Client: The target is an HTH marR-type domain-containing protein, with this sequence: MTHKLPIDAIKTLLIACHEAKRVVELQPPLPEGLTPGNLKVLDYIEYLERTAQPPKVSDIADLLQVTRPGITRLVGELQAINVIEKFSDEQDKRIVRLRMTDAGRKIHAYYIEQYHGWLATQLTDISEADINTTAATIAKLYQTMSTHKPALQGHAPTIRKRKEKNND

The starting design is a 78-residue minibinder: MSEEERLERAERVLERFKAIDEELSQVDNFDSPEYKPDLDFIEEVLEEYKELKGLFTFEESRNLEDLEYWYNLQKSRQ

Structure prediction before any mutation:
Amino acid sequence: MTHKLPIDAIKTLLIACHEAKRVVELQPPLPEGLTPGNLKVLDYIEYLERTAQPPKVSDIADLLQVTRPGITRLVGELQAINVIEKFSDEQDKRIVRLRMTDAGRKIHAYYIEQYHGWLATQLTDISEADINTTAATIAKLYQTMSTHKPALQGHAPTIRKRKEKNND
Amino acid sequence: MSEEERLERAERVLERFKAIDEELSQVDNFDSPEYKPDLDFIEEVLEEYKELKGLFTFEESRNLEDLEYWYNLQKSRQ
Repeated sequence: MTHKLPIDAIKTLLIACHEAKRVVELQPPLPEGLTPGNLKVLDYIEYLERTAQPPKVSDIADLLQVTRPGITRLVGELQAINVIEKFSDEQDKRIVRLRMTDAGRKIHAYYIEQYHGWLATQLTDISEADINTTAATIAKLYQTMSTHKPALQGHAPTIRKRKEKNND
Repeated sequence: MSEEERLERAERVLERFKAIDEELSQVDNFDSPEYKPDLDFIEEVLEEYKELKGLFTFEESRNLEDLEYWYNLQKSRQ
């Protein structure tokens, strides 16, 4: 058996990714300035506040495996909409930590605790194992597509629309 | 400039980006106004990136654009 996946399996996977985008569009719309990316950062801040202590920016970069410049942008986005704030560590004033504001707690409660909690009660026919496998497969697909350029020959074919007799 | 020279320059941009990110990883206060990065070095890397656009993957371009965001934030503090 070759190591190459059948093209029909690739089509199935890519169709599923398109359907996944439609699923995301069915979620409650996020307010301006909030994205899935920075919402994930907010959720990690909540997690660390609850389980350890308010994090440094570097702690979040390490947990998410994101570059230092990359996490700085996401944190800056959350600061700009006043859902987090920076503060000095009381024992070492040179250390800067992150915490949720009151607005940030309301955002987290609505979009994570309530909505994800509701969805968890609705998905009784999906196992945790299937969720983990799906997430891992998507991560592998993204890793491949974001780190490699397609090896396609020539330029993209040109497509021309047929002219309409009653228009333009 | 030859295609081989362009590819070598692009590889060097990526090596320098990695070095910058590793340096930032060793500094607890990289997000603090007290941290003083080598902005001239970062600017050189960003200028090379801009001259060589098209030679980078999606992730590489995103990383360098994030570096530009961070650079501009640090520059505004000086």

How does it sit on the target?

Consultant: Every structure and outcome here is computed, and none is measured. Much of the binder gathers around the target's Thr67 to Arg73, where a loop enters a helix. The binder's first helix meets this stretch with Phe17, Asp21 and Leu24, and its third with Asp66, Tyr69 and Trp70. A binder loop lays Phe30 against target Val57, Ser58 and Arg68, while its Asp28 and Asp31 form salt bridges with target Lys56 and Lys86. At another patch, binder Gly54 and Thr57 to Glu59 meet target Ser146, Thr147 and Lys149.

Client: Call the best design so far the reference. What happens when the first round edits binder Arg77 to Tyr?

Consultant: That is predicted to strengthen binding. Arg77, in the third helix, holds a positive charge near target Lys86. The neutral tyrosine makes no lasting contact, so the benefit probably comes from relieving repulsion. Binder Asp28 and Leu67 also settle against target Lys56 and Pro69, respectively. Tyr77 joins the reference.

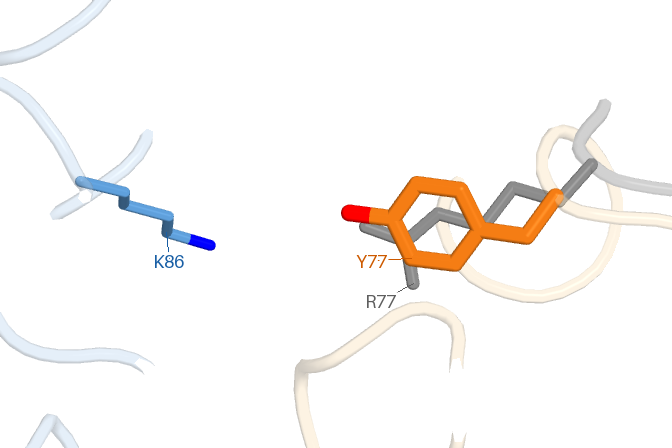
Arg77 to Tyr near target Lys86, with the old side chain gray, the new one orange and target residues blue. Here and below, any dashes link polar atoms that lie close in one sampled model; the text counts only contacts that most of the models share.

Client: What about Glu59 to Gln?

Consultant: Predicted affinity is essentially unchanged, and the reference stays. Either residue, in the third helix, rests against target Ser146 and Thr147 and makes a backbone-to-backbone hydrogen bond with that serine. Such a bond needs no side-chain charge.

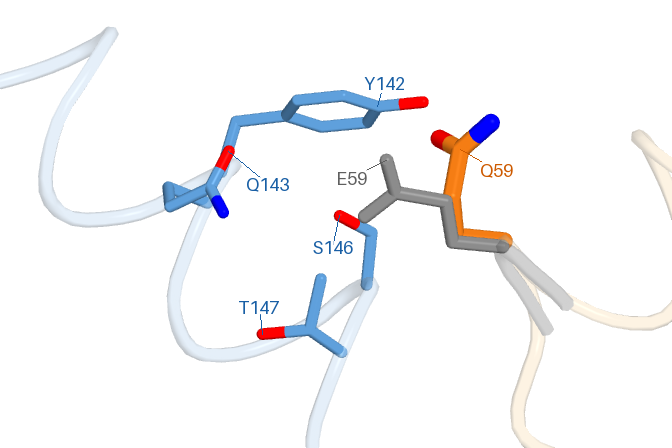
Glu59 to Gln beside target Tyr142, Gln143, Ser146 and Thr147.

Client: And Phe17 to Leu, Glu59 to Asn, Tyr69 to Asp and Trp70 to Tyr together?

Consultant: They are expected to reduce affinity, so none is kept. The smaller Leu17 loses target Thr67, and Asn59 loses target Thr147 and the bond to Ser146. Asp69 only grazes target Arg73, where the tyrosine ring lies against both Thr72 and Arg73. Binder Tyr70 preserves the tryptophan's contacts. Lost packing is a plausible cause, but no single edit is isolated.

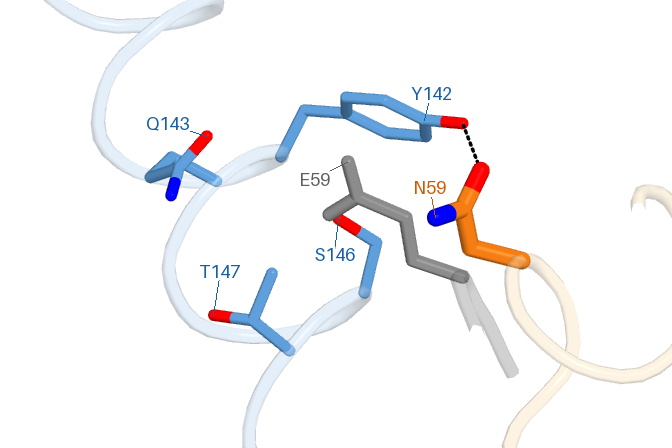
Glu59 to Asn with target Tyr142, Gln143, Ser146 and Thr147.

Client: How do Leu55 to Glu and Asp66 to Gly fare?

Consultant: The pair is predicted to weaken binding greatly and is dropped. Binder loop position 55 hardly reaches target Lys149 either way. Binder Asp66, however, fits against target Pro69 and Gly70 and pairs with Arg73. Glycine gives up nearly all of that, and binder Glu65 loses its backbone hydrogen bond to the same arginine. Gly66 is the likelier culprit, especially as glycine can also destabilize a helix.

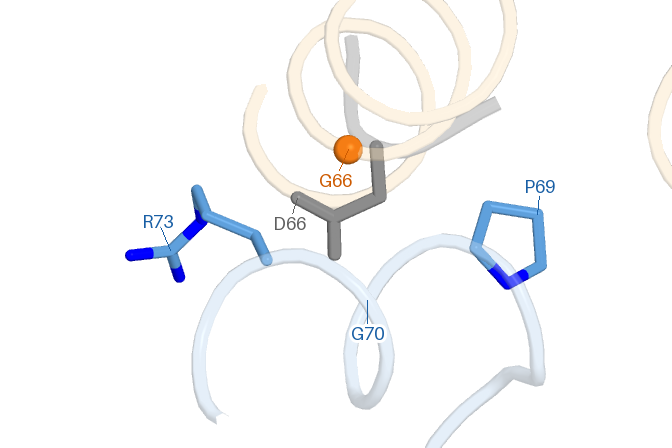
Asp66 to Gly facing target Pro69, Gly70 and Arg73.

Client: Suppose Glu59 to Gln comes with Trp70 to Tyr.

Consultant: This is expected to enhance affinity, and both edits enter the reference. Gln59 keeps the glutamate's contacts, and Tyr70 covers target Pro69 and Thr72 as tryptophan does. Elsewhere, binder Asp28 gains a hydrogen bond to target Ser58. Since Gln59 alone makes little difference, Tyr70 seems responsible, by itself or in combination, though its own contacts don't show why.

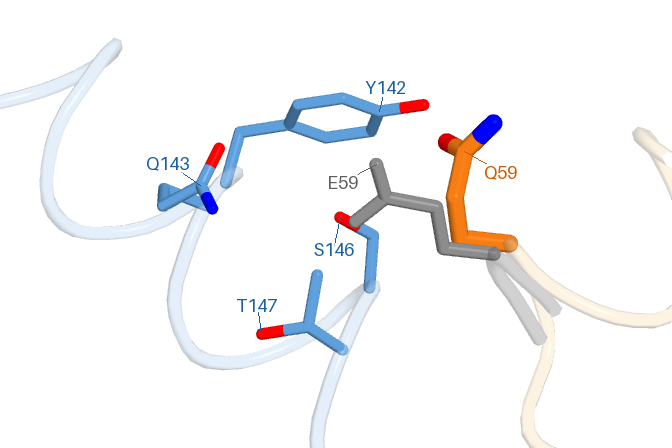
Glu59 to Gln against target Ser146 and Thr147, with Tyr142 and Gln143 also drawn.

Client: What comes of Phe17 to Ile with Ser25 to Asp?

Consultant: Binding is predicted to weaken, so the reference stands. Both sit in the first helix. Asp25 turns a marginal contact with target Arg68 into a salt bridge and a backbone hydrogen bond. But Ile17 loses target Thr67, binder Asp21 loses its bond to the Arg68 backbone, and binder Leu67 leaves target Pro69. A new charge pair apparently cannot repay those losses.

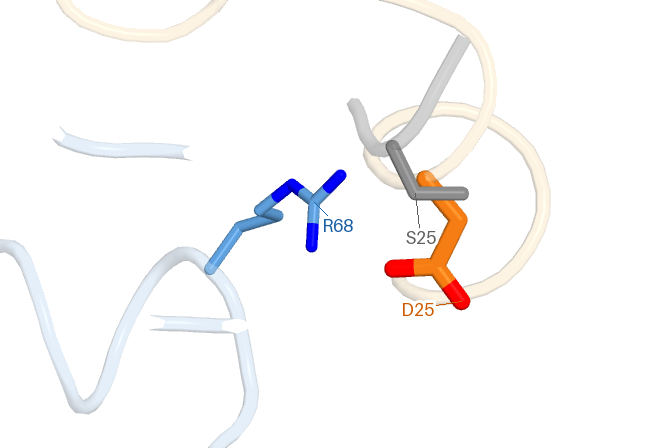
Ser25 to Asp next to target Arg68.

Client: And Asp21 to Asn with Pro33 to Glu?

Consultant: Expected affinity stays about level, and neither is adopted. Asn21 still touches target Thr67 and hydrogen-bonds to the Arg68 backbone, which a neutral amide of similar size can do as well as an acid. Binder loop position 33 has no stable contact before or after.

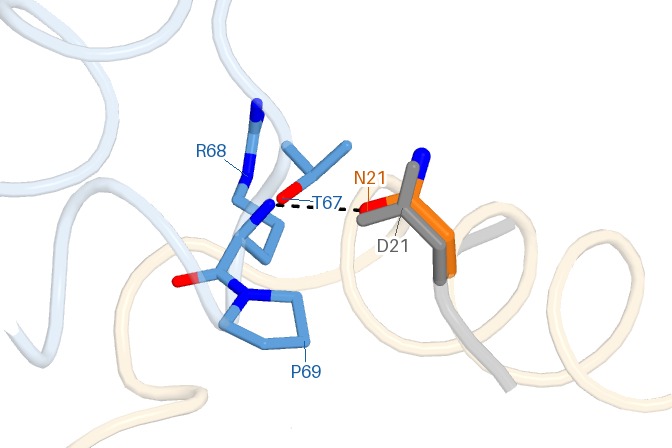
Asp21 to Asn alongside target Thr67, Arg68 and Pro69.

Client: What does Leu67 to Phe do alone?

Consultant: It is expected to reduce affinity, so leucine stays. Both side chains reach from the third helix to target Pro69, and the contacts don't explain the difference. Perhaps the larger, rigid ring fits less comfortably.

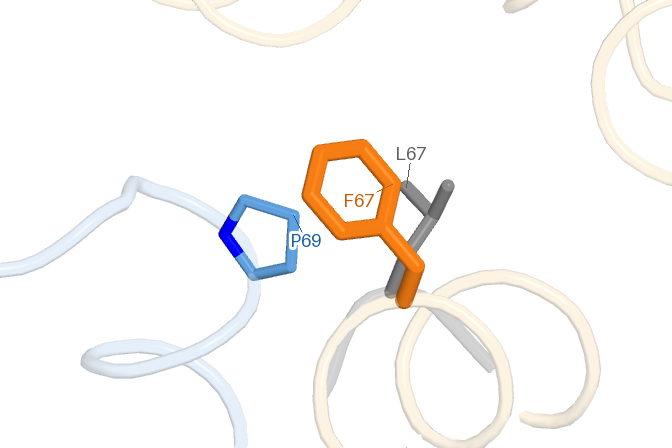
Leu67 to Phe at target Pro69.

Client: Take Asn29 to Val, Phe30 to Trp, Phe58 to Ser and Asp66 to Val.

Consultant: These are predicted to weaken binding sharply and are discarded. No reliable bound arrangement emerges, so only the old contacts offer clues. Binder Asn29 just brushes target Arg94, but Phe30 nestles among target Val57, Ser58, Arg68 and Ile71, where tryptophan may be too bulky. Ser58 on the binder offers less surface to target Ser146, and Val66 cannot form a salt bridge with target Arg73.

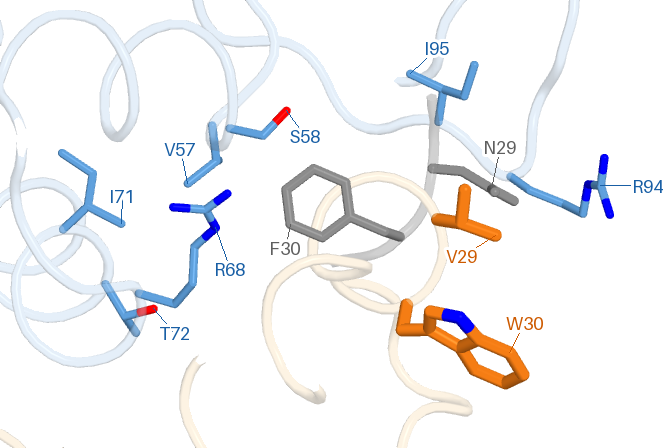
Phe30 to Trp and Asn29 to Val among target residues including Val57, Ser58, Arg68, Ile71 and Arg94.

Client: How about Phe30 to Glu, Asp31 to Ala, Gln59 to Asp and Glu65 to Asp?

Consultant: The set is expected to reduce affinity, leaving the reference as it is. Glu30 trades the ring's broad packing for a hydrogen bond to target Thr72. Ala31 gives up target Val57 and the Lys86 salt bridge. Asp59 bonds to target Tyr142 but loses Thr147 and the Ser146 backbone bond, while Asp65 lets go of target Arg73. Binder Leu24 and Val27 add backbone bonds to target Arg68, yet the new polar contacts seem a poor exchange.

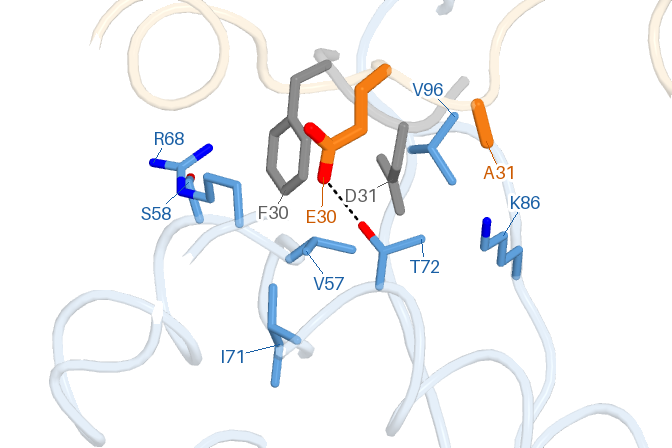
Phe30 to Glu and Asp31 to Ala with target residues including Val57, Arg68, Thr72 and Lys86.

Client: What follows from Asp21 to Arg, Phe56 to Val, Asn63 to Gly and Tyr69 to Gln?

Consultant: Predicted binding weakens severely, and nothing carries forward. The binder cannot be placed with confidence. Arg21 would bring a long, positive side chain toward target Arg68, and Gln69 would remove the ring lying on target Thr72 and Arg73. Binder Phe56 and Asn63 only skim target Lys149 and Thr67, though replacing them might disturb the binder's fold.

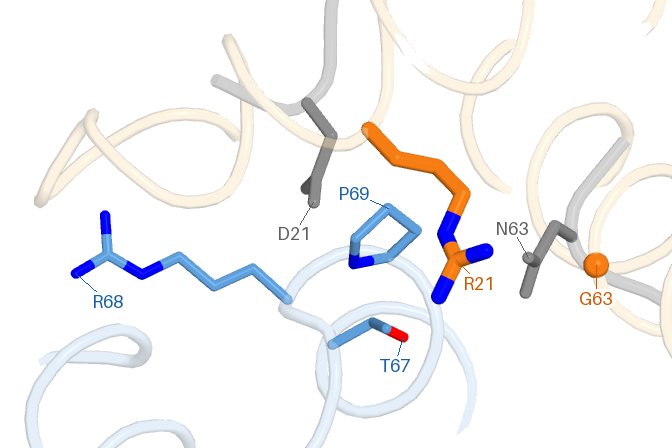
Asp21 to Arg and Asn63 to Gly near target Thr67, Arg68 and Pro69.

Client: And Asp21 to Asn, Val27 to Asp, Pro33 to Glu and Ser61 to Asp?

Consultant: Together they are predicted to strengthen binding, and this becomes the reference. Asn21 keeps the aspartate's contacts, and the other positions have no steady contact before or after. Binder Phe56 gains a backbone hydrogen bond to target Lys149, while Phe30 and Asp31 slip off target Ser58 and Val57, respectively. Asn21 with Glu33 makes little difference, which points to adding Asp27 in the loop, Asp61 in the third helix, or both. Extra negative charge may suit a site rich in lysine and arginine, even at a distance.

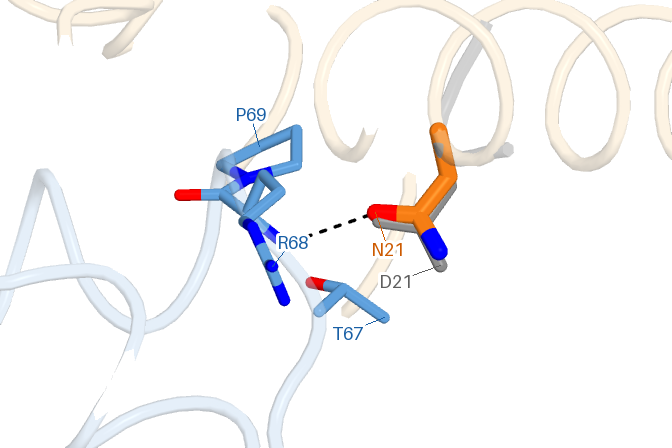
Asp21 to Asn by target Thr67, Arg68 and Pro69.

Client: What of Asn21 to His, Asp28 to Asn, Phe56 to His and Thr57 to Val?

Consultant: They are expected to reduce affinity greatly and are set aside. With the placement uncertain, the new contacts are unknown. Asn28 lacks the charge to pair with target Lys56, and binder Val57 lacks a hydroxyl to offer the target's Ser146 backbone. His21 may also fit poorly beside target Thr67.

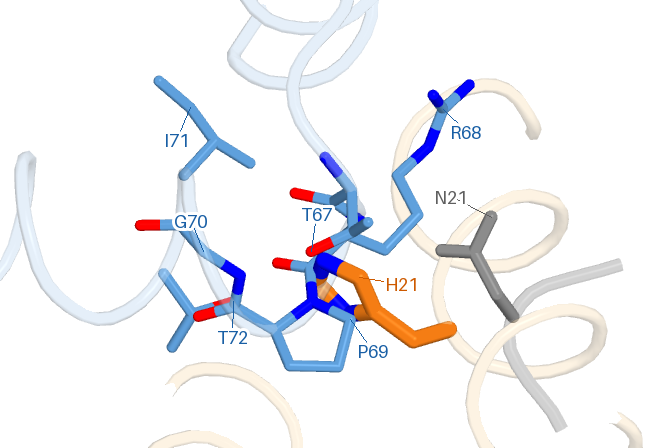
Asn21 to His, overlaid on the reference pose, with target Thr67 through Thr72.

Client: Consider Asn21 to Thr, Leu24 to Phe, Thr57 to Ser and Arg62 to Lys.

Consultant: This round is predicted to weaken binding, so the reference holds. Thr21 touches target Pro69 but forfeits Thr67 and the Arg68 backbone bond. Ser57 retains the bond to target Ser146 but, lacking threonine's methyl, no longer meets His148. Phe24 keeps leucine's partners, position 62 stays off the target, and binder Asp31 regains target Val57. The losses at 21 and 57 are the likeliest explanation.

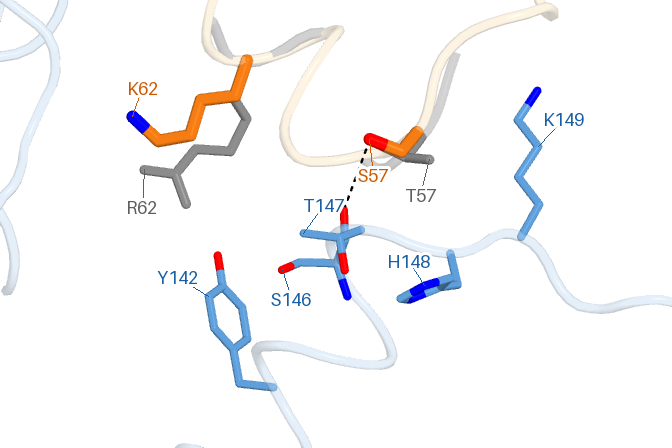
Thr57 to Ser and Arg62 to Lys with target Tyr142 and Ser146 through Lys149.

Client: Where do Asn29 to Ser, Thr57 to His, Gln59 to Met and Asp66 to Met lead?

Consultant: To a large expected reduction in affinity, so none is retained. The modelled complex is too uncertain to read. Binder Asn29 is peripheral, but the edits at 57 and 59 alter residues that hold the target's Ser146 patch, and Met66 removes the charge facing target Arg73. Both patches may suffer at once.

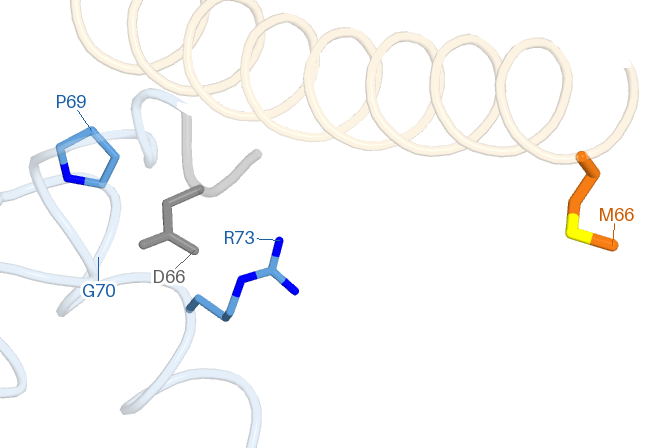
Asp66 to Met, overlaid on the reference pose, near target Pro69, Gly70 and Arg73.

Client: And Asp28 to Gly with Phe56 to Thr?

Consultant: Binding is predicted to weaken drastically, and the reference is unchanged. Again there is no trustworthy placement. Glycine cannot supply Asp28's salt bridge to target Lys56 or its hydrogen bond to target Ser58. Binder Phe56 has a backbone bond with target Lys149, which threonine might upset by reshaping the loop. Either edit could matter.

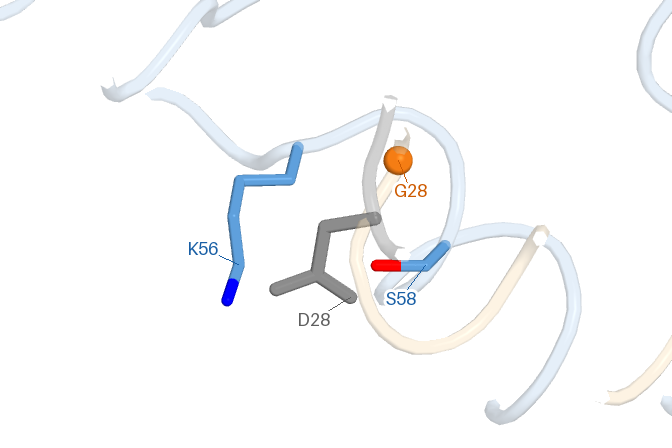
Asp28 to Gly, overlaid on the reference pose, beside target Lys56 and Ser58.

Client: Which design comes out best overall?

Consultant: The one from round twelve, carrying Asn21, Asp27, Glu33, Gln59, Asp61, Tyr70 and Tyr77. It is predicted to bind far more strongly than the start, with a confidently modelled interface. Its sequence is: MSEEERLERAERVLERFKAINEELSQDDNFDSEEYKPDLDFIEEVLEEYKELKGLFTFQEDRNLEDLEYYYNLQKSYQ

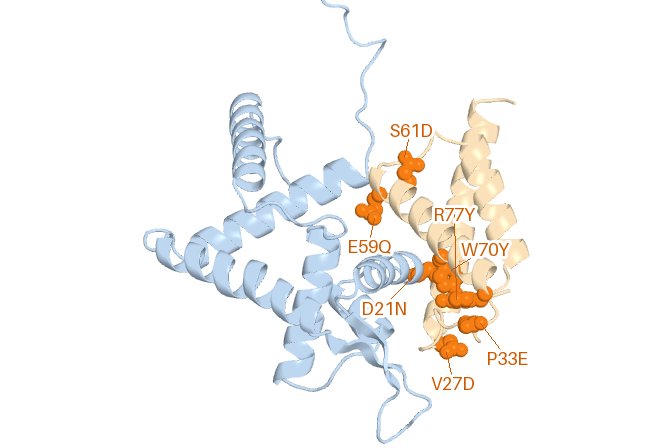
The whole final complex, with the target pale blue, the binder pale orange and side chains that differ from the start as orange spheres.

Client: So what does this target want from a binder?

Consultant: The predictions favor acids at binder positions 28, 31 and 66, facing target Lys56, Lys86 and Arg73. Around the target's Thr67 to Arg73, they favor aromatic rings at binder 17, 30 and 69, tyrosine at 70, leucine at 24 and 67, and Asn or Asp at 21 to bond with the target backbone. At the target's Ser146 patch, they favor threonine at binder 57 and Gln or Glu at 59, supported by Phe58 and backbone bonds to target Lys149. Extra acids outside the contact surface may help.

They argue against positive charge near target Lys86, phenylalanine at binder 67, removing the paired acids, and trading ring packing for new polar contacts. Most of these preferences come from grouped edits, so they are less certain than those isolated at 67 and 77.